# Designing a minibinder against a DprA-like protein

The target is a DprA-like protein: MFYTGVGSRETPGHICELLTKVASKLARLGWVVRTGGAQGADEAFLAGCNGRTENFIPWNGFGSYGGVVPDLNRNWEYLQSVENVNPLIHKKETRNLDKYRGFWKLQARNVSQVLGLNLDTPSKFCILYAPTTSTGVSGGTNTAYQVAVQSGIPCFNLFDPAVVARFEKFVSE

The starting binder is: EEENEEELELLRELLRLLAKAVTNGEDISWAAFQVAALESEVESPSVRKIFDFIFDFIAKKLRSGRDTFTEEDVEEILARIRR

A model of the two together, with the target as the first chain:
């Protein structure tokens, strides 16, 4: 059974500690976390998951944990149907400009964090940390969030203190 | 398919959890998480199908804009399971 664990590179230390505990408990329960190997929240999930992960990275050598680079072109085409993502995703020139080379690959890989390597195994739920916005969440985490929302996947954002309290109780049980 | 008493107790715990969610006014998204967490302990395919149904019911309510879990939701779940 798969879940998505993602979030901001600026995720606060105390949230990262909680995410690692959550990942540890879910790993003991047999869950596999999908994440992306970035600093902050992604590394917190990887630190706790006891190797039970599908780590989707945008290129070989990204981060410190290794992982799998998905079919970035197929995933980018999928993103063309996803609402409320960064407007650059829907501009046809973005993949052709060198200044966006890292951006488009990072965004494309985020699809697999939610839907799996071949987009046919959606995660059961999504745990994340990112500040909320009027249409979603801030930063690159928003792409995974919007894919999850569009797929009907429950999302839990630890930016909300009520969500933090619920996960604190979960890990203490 | 072999069922065990431990997996039947997990189903009973699920029903108690749903009843508490109604009583406490818990949001529907957290109910979905708790169902998923209990399902991970289920080995029987027939019991897992019941958990999958309950999870999908809750997820559909979440997509429709519901933010709380109600007695009517529990009654609808129970009616479906009895069939």
């Amino acid at each position: 059974m798969f879940y998505t664990g993602v979030g901001s590179r600026e995720t606060p230390g105390h949230i990262c500690e909680l995410l690692t505990k959550v990942a540890s408990k879910l790993a003991r329960l047999g869950w596999v976390v999908r994440t992306g190997g970035a600093q902050g929240a992604d590394e917190a999930f990887l630190a706790g998951c006891n190797g039970r992960t599908e780590n989707f990275i945008p290129w070989n050598g990204f981060g410190s944990y290794g992982g799998v680079v998905p079919d970035l072109n197929r995933n980018w085409e999928y993103l063309q149907s996803v609402e409320n993502v960064n407007p650059l995703i829907h501009k046809k020139e973005t993949r052709n400009l060198d200044k966006y080379r890292g951006f488009w690959k990072l965004q494309a890989r985020n699809v697999s964090q939610v839907l799996g390597l071949n987009l046919d195994t959606p995660s059961k739920f999504c745990i994340l940390y990112a500040p909320t916005t009027s249409t979603g969440v801030s930063g690159g985490t928003n792409t995974a969030y919007q894919v999850a929302v569009q797929s009907g996947i429950p999302c839990f954002n630890l930016f909300d203190p009520a969500v933090v309290a619920r996960f604190e109780k979960f890990v203490s049980e | 398919e072999e069922e065990n008493e431990e997996e039947l107790e997990l189903l009973r715990e699920l029903l108690r959890l749903l009843a508490k969610a109604v009583t406490n006014g818990e949001d529907i998204s957290w109910a979905a998480f708790q169902v998923a967490a209990l399902e991970s302990e289920v080995e029987s395919p027939s019991v897992r199908k019941i958990f999958d149904f309950i999870f999908d019911f809750i997820a559909k309510k979440l997509r429709s804009g519901r933010d709380t879990f109600t007695e009517e939701d529990v009654e609808e779940i129970l009616a479906r399971i009895r069939r």

All structures and outcomes here come from computer prediction, with nothing measured in a lab.

## Helix 2 and its flanks

The first design changes the binder by S29->L, S40->I and R63->Q, and it scores far below the start, which remains the current lead. Originally, S29 rests on target F156, S40 hydrogen-bonds to target W31, and R63 lies against target G152. The variant cannot be placed reliably on the target, so crowding by the larger leucine or isoleucine is only a guess.

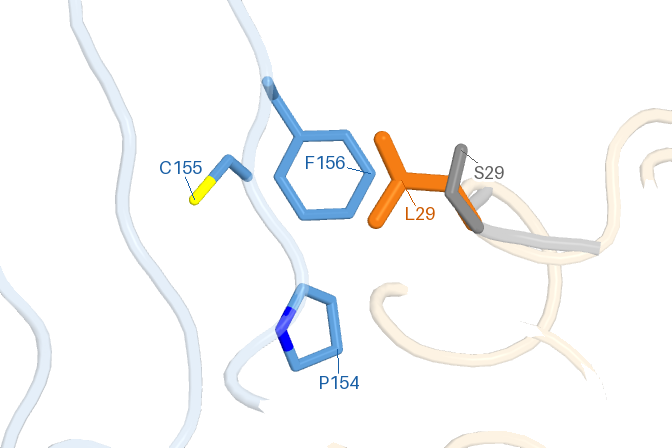
S29->L near target P154, C155 and F156, with the old side chain gray, the new one orange and target residues blue. The close-ups each come from a single predicted structure, whose polar contacts are dashed; the text counts only contacts that most of the models share.

With F33->I, F55->Y and L62->F, predicted affinity is much lower. Binder F33 normally sits among target F125, F156, F167 and F170, while F55 and L62 share target P154. No dependable binding mode emerges, perhaps because isoleucine cannot fill the space of an aromatic ring.

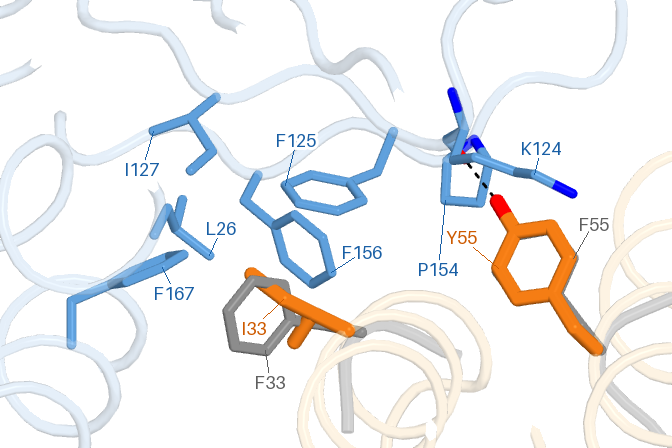
F33->I and F55->Y with target K124, F125, P154, F156 and F167.

The design carrying S29->A, S40->P and A59->V ranks higher and becomes the current lead. A29 keeps the contact with target F156. P40 gives up the hydrogen bond but touches target M1 and W31. Where A59 only grazes target G152, V59 reaches target P154. Extra nonpolar contact may explain the gain, though no single change can be credited.

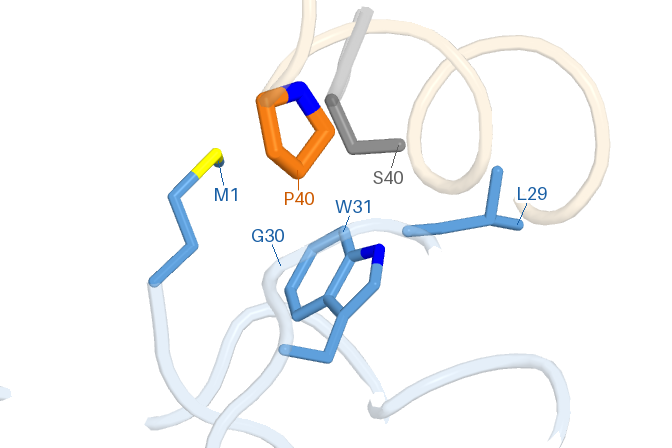
S40->P beside target M1, L29, G30 and W31.

Next come N24->T, D27->S and P40->S, which score below the current lead. Binder position 24 makes no lasting contact either way, and S40 regains its hydrogen bond to target W31. S27 loses the salt bridge to target R166, a plausible cost even though binder E26 takes up that pairing.

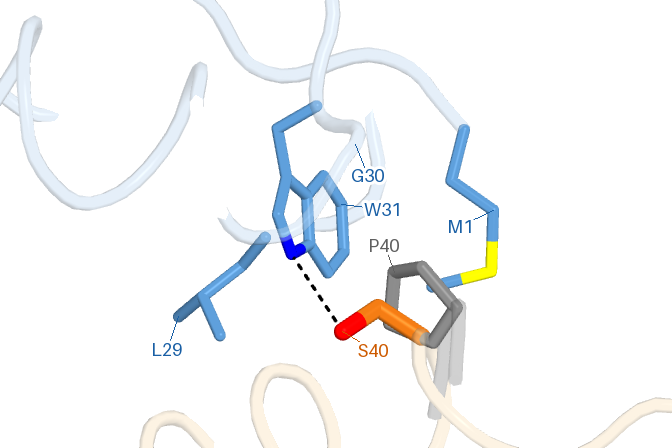
P40->S beside target M1, L29, G30 and W31.

Combining F33->N, E41->N and F55->M gives a design that ranks far lower. In the current lead, E41 touches target L29, F55 touches target K124, and F33 meets target L26 as well as the cluster of phenylalanines. The variant's placement is uncertain, but burying a polar amide among those greasy side chains is likely to be costly.

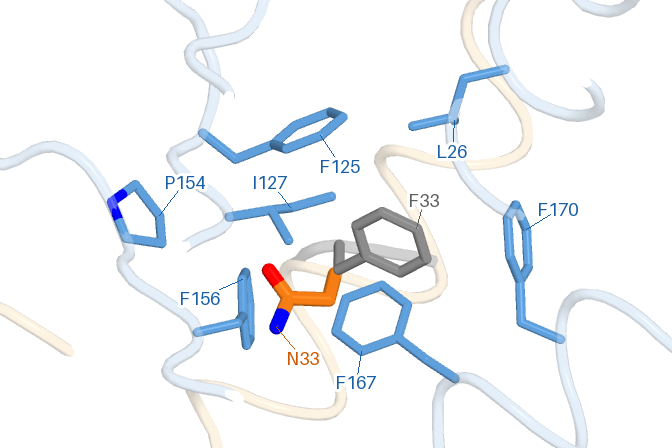
F33->N among target L26, F125, F156, F167 and F170.

## The charged rim and helix 3

After D27->E, A32->V and R48->F, predicted affinity is far lower. Beforehand, D27 pairs with target R166, while A32 and R48 just brush target P154 and M1, respectively. Afterward there is no trustworthy pose. Glutamate keeps the charge, so its length or the added bulk elsewhere may be responsible.

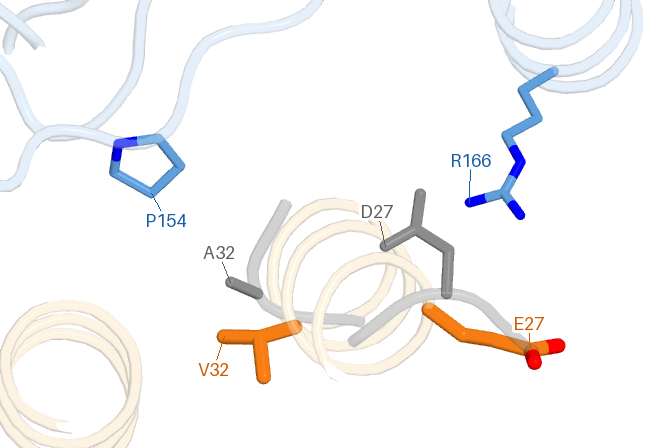
D27->E and A32->V with target P154 and R166.

A design with E39->G, D52->Y and R63->F scores far below the current lead. It replaces the side chains that touch target M1, form a salt bridge with target K124 and lie on target G152, and its position becomes uncertain. Three charges vanish together, and glycine may also loosen helix 2.

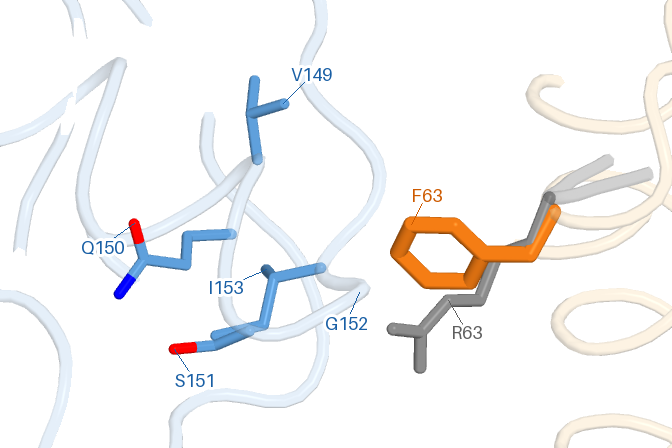
R63->F beside target Q150, S151, G152 and I153.

The changes A36->V, E39->R and R63->W rank much lower as a set. The old residues contact target W31 and F125, M1, and G152, respectively, and the new ones cannot be located with confidence. Valine may be too big for the alanine's niche, and arginine could repel target K124.

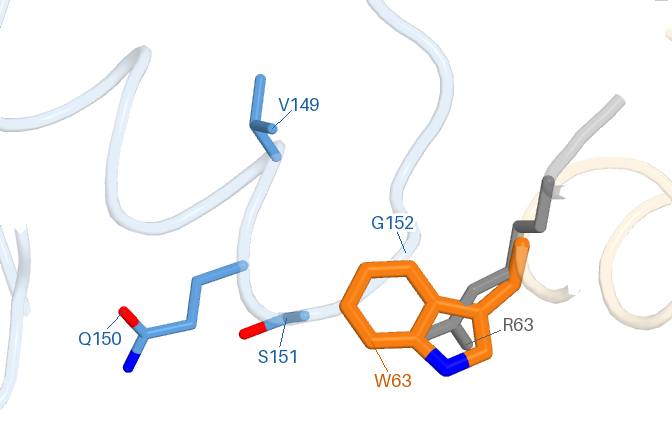
R63->W beside target V149, Q150, S151 and G152.

For E39->Q, D52->P and R63->Y, predicted affinity is far lower. The acid that pairs with target K124 is again removed, along with the arginine on target G152, and no convincing complex results. Proline lacks a backbone amide hydrogen and may disturb helix 3 here, although the current lead tolerates one in helix 2.

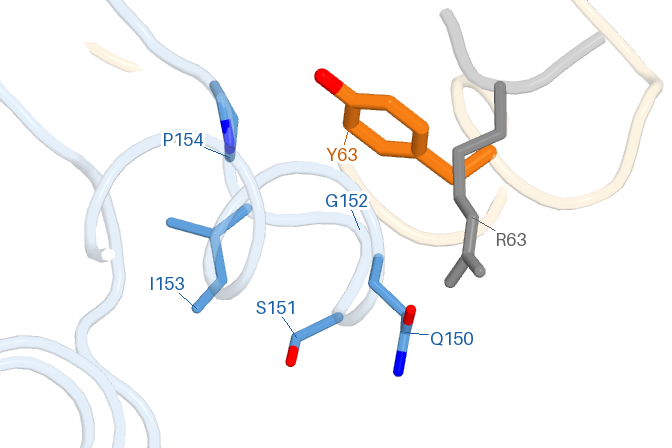
R63->Y beside target Q150, S151, G152 and P154.

The design with P40->S, F55->Y and R63->K scores about level with the current lead and is not kept. S40 touches target L29 and W31 in place of M1 and W31. Y55 stays on target K124 and adds a hydrogen bond to its backbone, K63 keeps target G152, and binder F33 loses target L26. An added hydrogen bond, then, does not guarantee a better design.

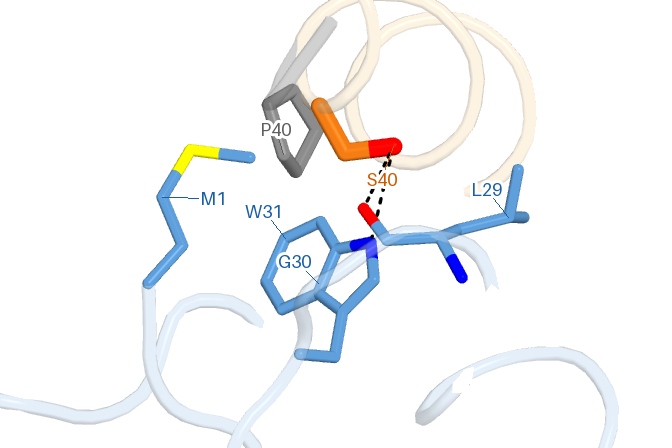
P40->S with target M1, L29, G30 and W31.

## The target surfaces around W31 and G152

With L8->K, A37->I and P40->S, the design scores above the current lead and replaces it. A37 only skims target L29, W31 and F170, whereas I37 settles against target W31, F125 and F170. S40 recovers its hydrogen bond to target W31, binder position 8 has no steady partner, and F33 loses target L26. Filling a hydrophobic gap with isoleucine is the likeliest explanation, since earlier designs with P40->S bring no gain, but the change is not tested alone.

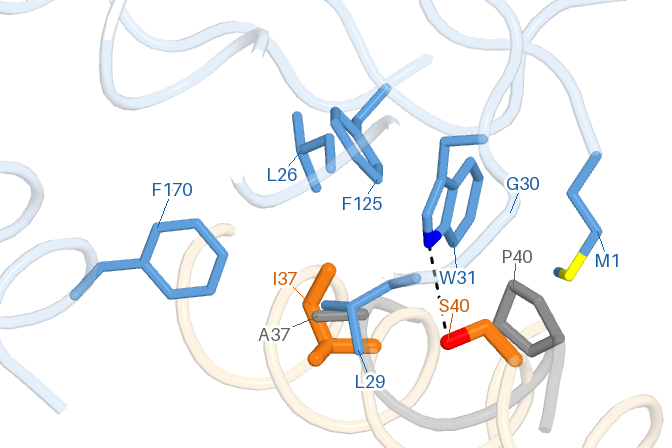
A37->I and P40->S with target L29, W31, F125 and F170.

When A32->G, K49->R, F55->H and R63->K come together, predicted affinity is higher, and all four pass into the current lead. K63 touches target S151 as well as G152. Like their predecessors, G32 grazes target P154, H55 rests on target K124, and R49 has no lasting contact. Elsewhere, binder A29 gains target P154 as V59 loses it, L62 gains target G152, and K20 no longer sits near target K169. A subtly adjusted fit with less charge repulsion may underlie the gain.

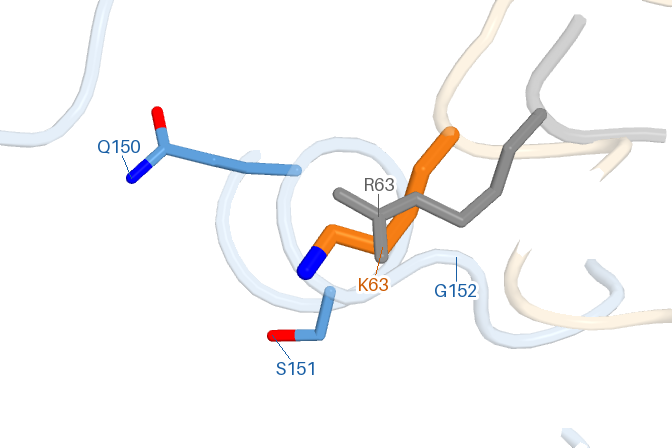
R63->K beside target Q150, S151 and G152.

## The phenylalanine cluster and its surroundings

The design bearing F33->L, I37->T and K63->E ranks far lower. F33 and I37 normally share target F125 and F170, and K63 lies along target S151 and G152. No reliable arrangement is found, possibly because the hydrophobic core shrinks while a charge at the edge reverses.

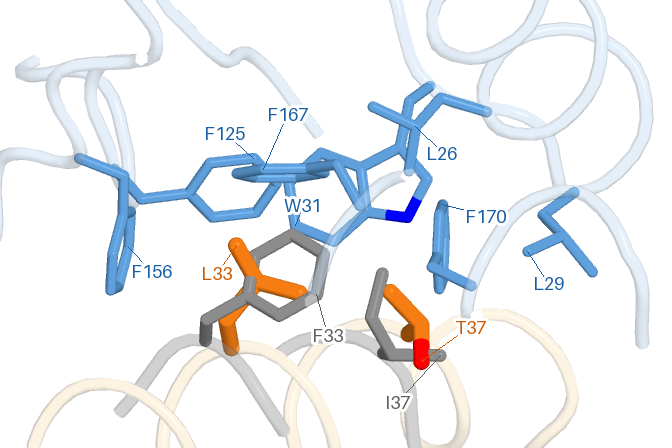
F33->L and I37->T among target W31, F125, F156, F167 and F170.

Together, D27->R, F33->E, S40->D and K63->I score far below the current lead. The new contacts are unresolved, but the old ones suggest reasons. Binder R27 would put a like charge beside target R166, where D27 forms a salt bridge, and acids would press on the target's phenylalanines and W31.

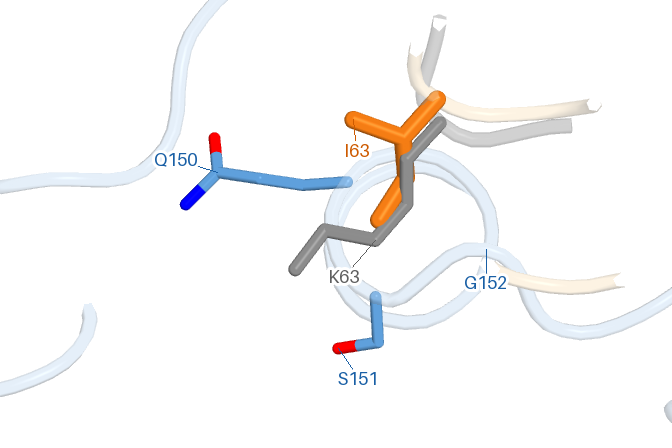
K63->I beside target Q150, S151 and G152.

After A29->T, F33->L, S40->N and K63->H, predicted affinity is much lower. A29 fits against target P154 and F156, where branched threonine may lack room, and leucine may not cover the aromatic cluster as F33 does. With no dependable pose, these effects cannot be separated from the other two changes.

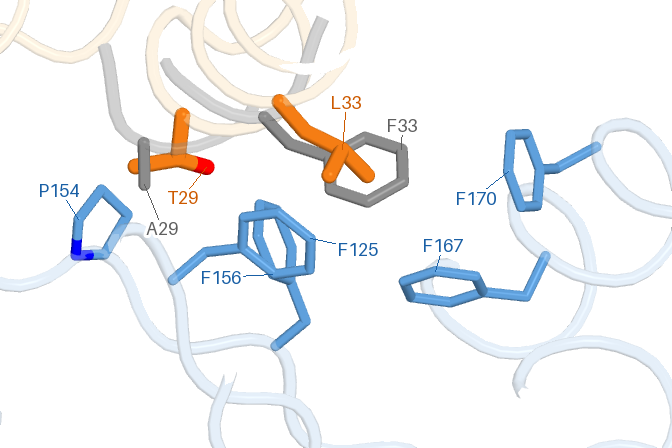
F33->L and A29->T with target F125, P154, F156, F167 and F170.

A design combining A29->V, F33->S and E39->R ranks far lower. It enlarges the residue on target P154 and F156, removes the central ring, and turns a salt bridge with target K124 into a possible repulsion. Any of these could explain why it finds no clear position.

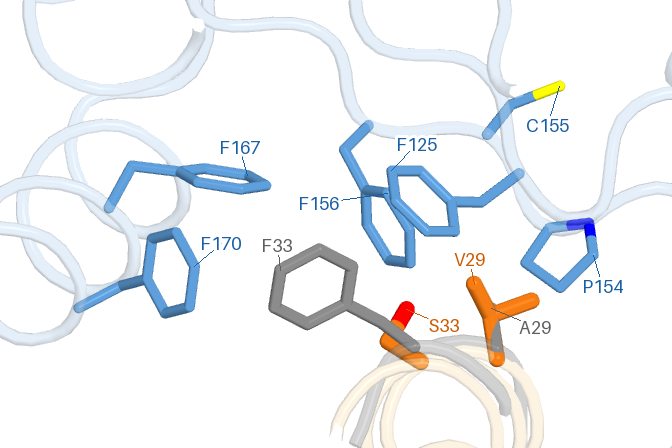
F33->S and A29->V with target F125, P154, F156, F167 and F170.

## The binder's outer surface and contact face

With E3->F, K61->Q and A79->R, predicted affinity is essentially unchanged, and the current lead stays. These positions, on binder helices 1, 3 and 4, have no steady target contact before or after, which fits the result.

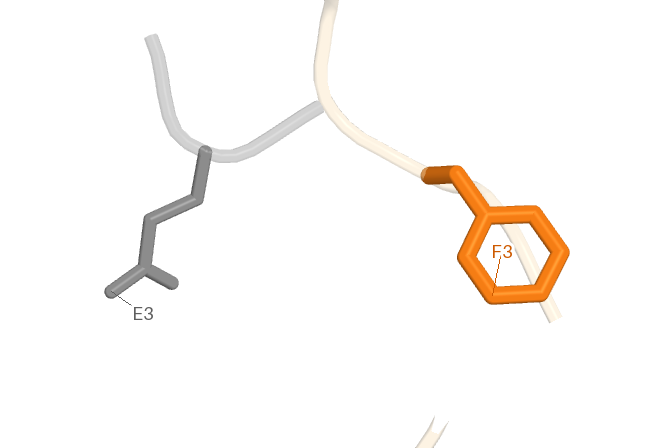
E3->F, with no target residue near enough to be drawn.

The changes I37->V, S40->A and K63->H score far below the current lead. V37 keeps target F170 but loses W31 and F125, while A40 still touches target W31. H63 trades contact with target S151 and G152 for a hydrogen bond to the backbone of target Q150. Lost packing at binder positions 37 and 63 is a reasonable explanation, though neither is isolated.

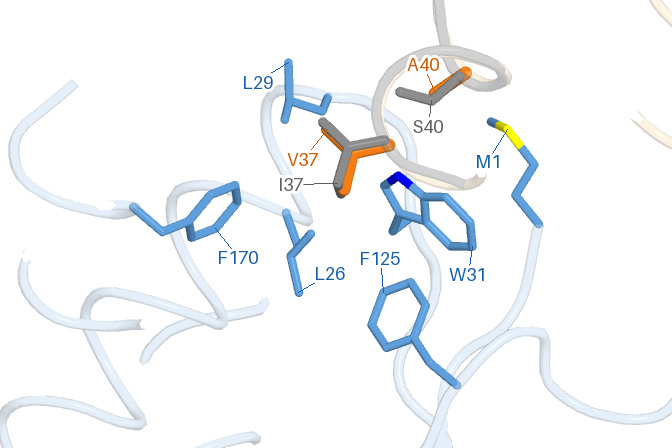
I37->V and S40->A with target M1, L26, L29, W31, F125 and F170.

## What this target wants from a binder

The best design overall ranks far higher than the start and has a confidently predicted interface. It carries L8->K, S29->A, A32->G, A37->I, K49->R, F55->H, A59->V and R63->K.

Its sequence is: EEENEEEKELLRELLRLLAKAVTNGEDIAWAGFQVAILESEVESPSVRRIFDFIHDFIVKKLKSGRDTFTEEDVEEILARIRR

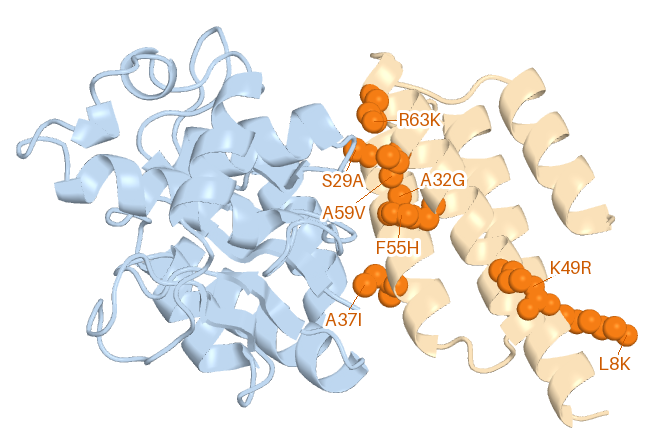
The whole final complex, with the target pale blue, the binder pale orange and side chains that differ from the start as orange spheres.

The predictions favor a hydrophobic face on binder helix 2, with W30, F33 and I37 covering the target's aromatic patch of W31, F125, F156, F167 and F170. Beside them, small residues suit binder positions 29, 32 and 36, and serine or proline suits position 40. At the rim, the favored binder keeps acids, with D27 facing target R166 and both E39 and D52 facing target K124. On helix 3, a ring at position 55 rests on target K124, while nonpolar V59 and L62 and a long, positive residue at 63 line the target surface from S151 to P154.

The predictions disfavor replacing binder F33, shrinking I37, adding bulk at the small positions, removing or reversing the rim acids, and moving away from lysine or arginine at 63. Because every design changes several residues at once, these preferences are patterns across designs, and the effect of each single change remains an inference.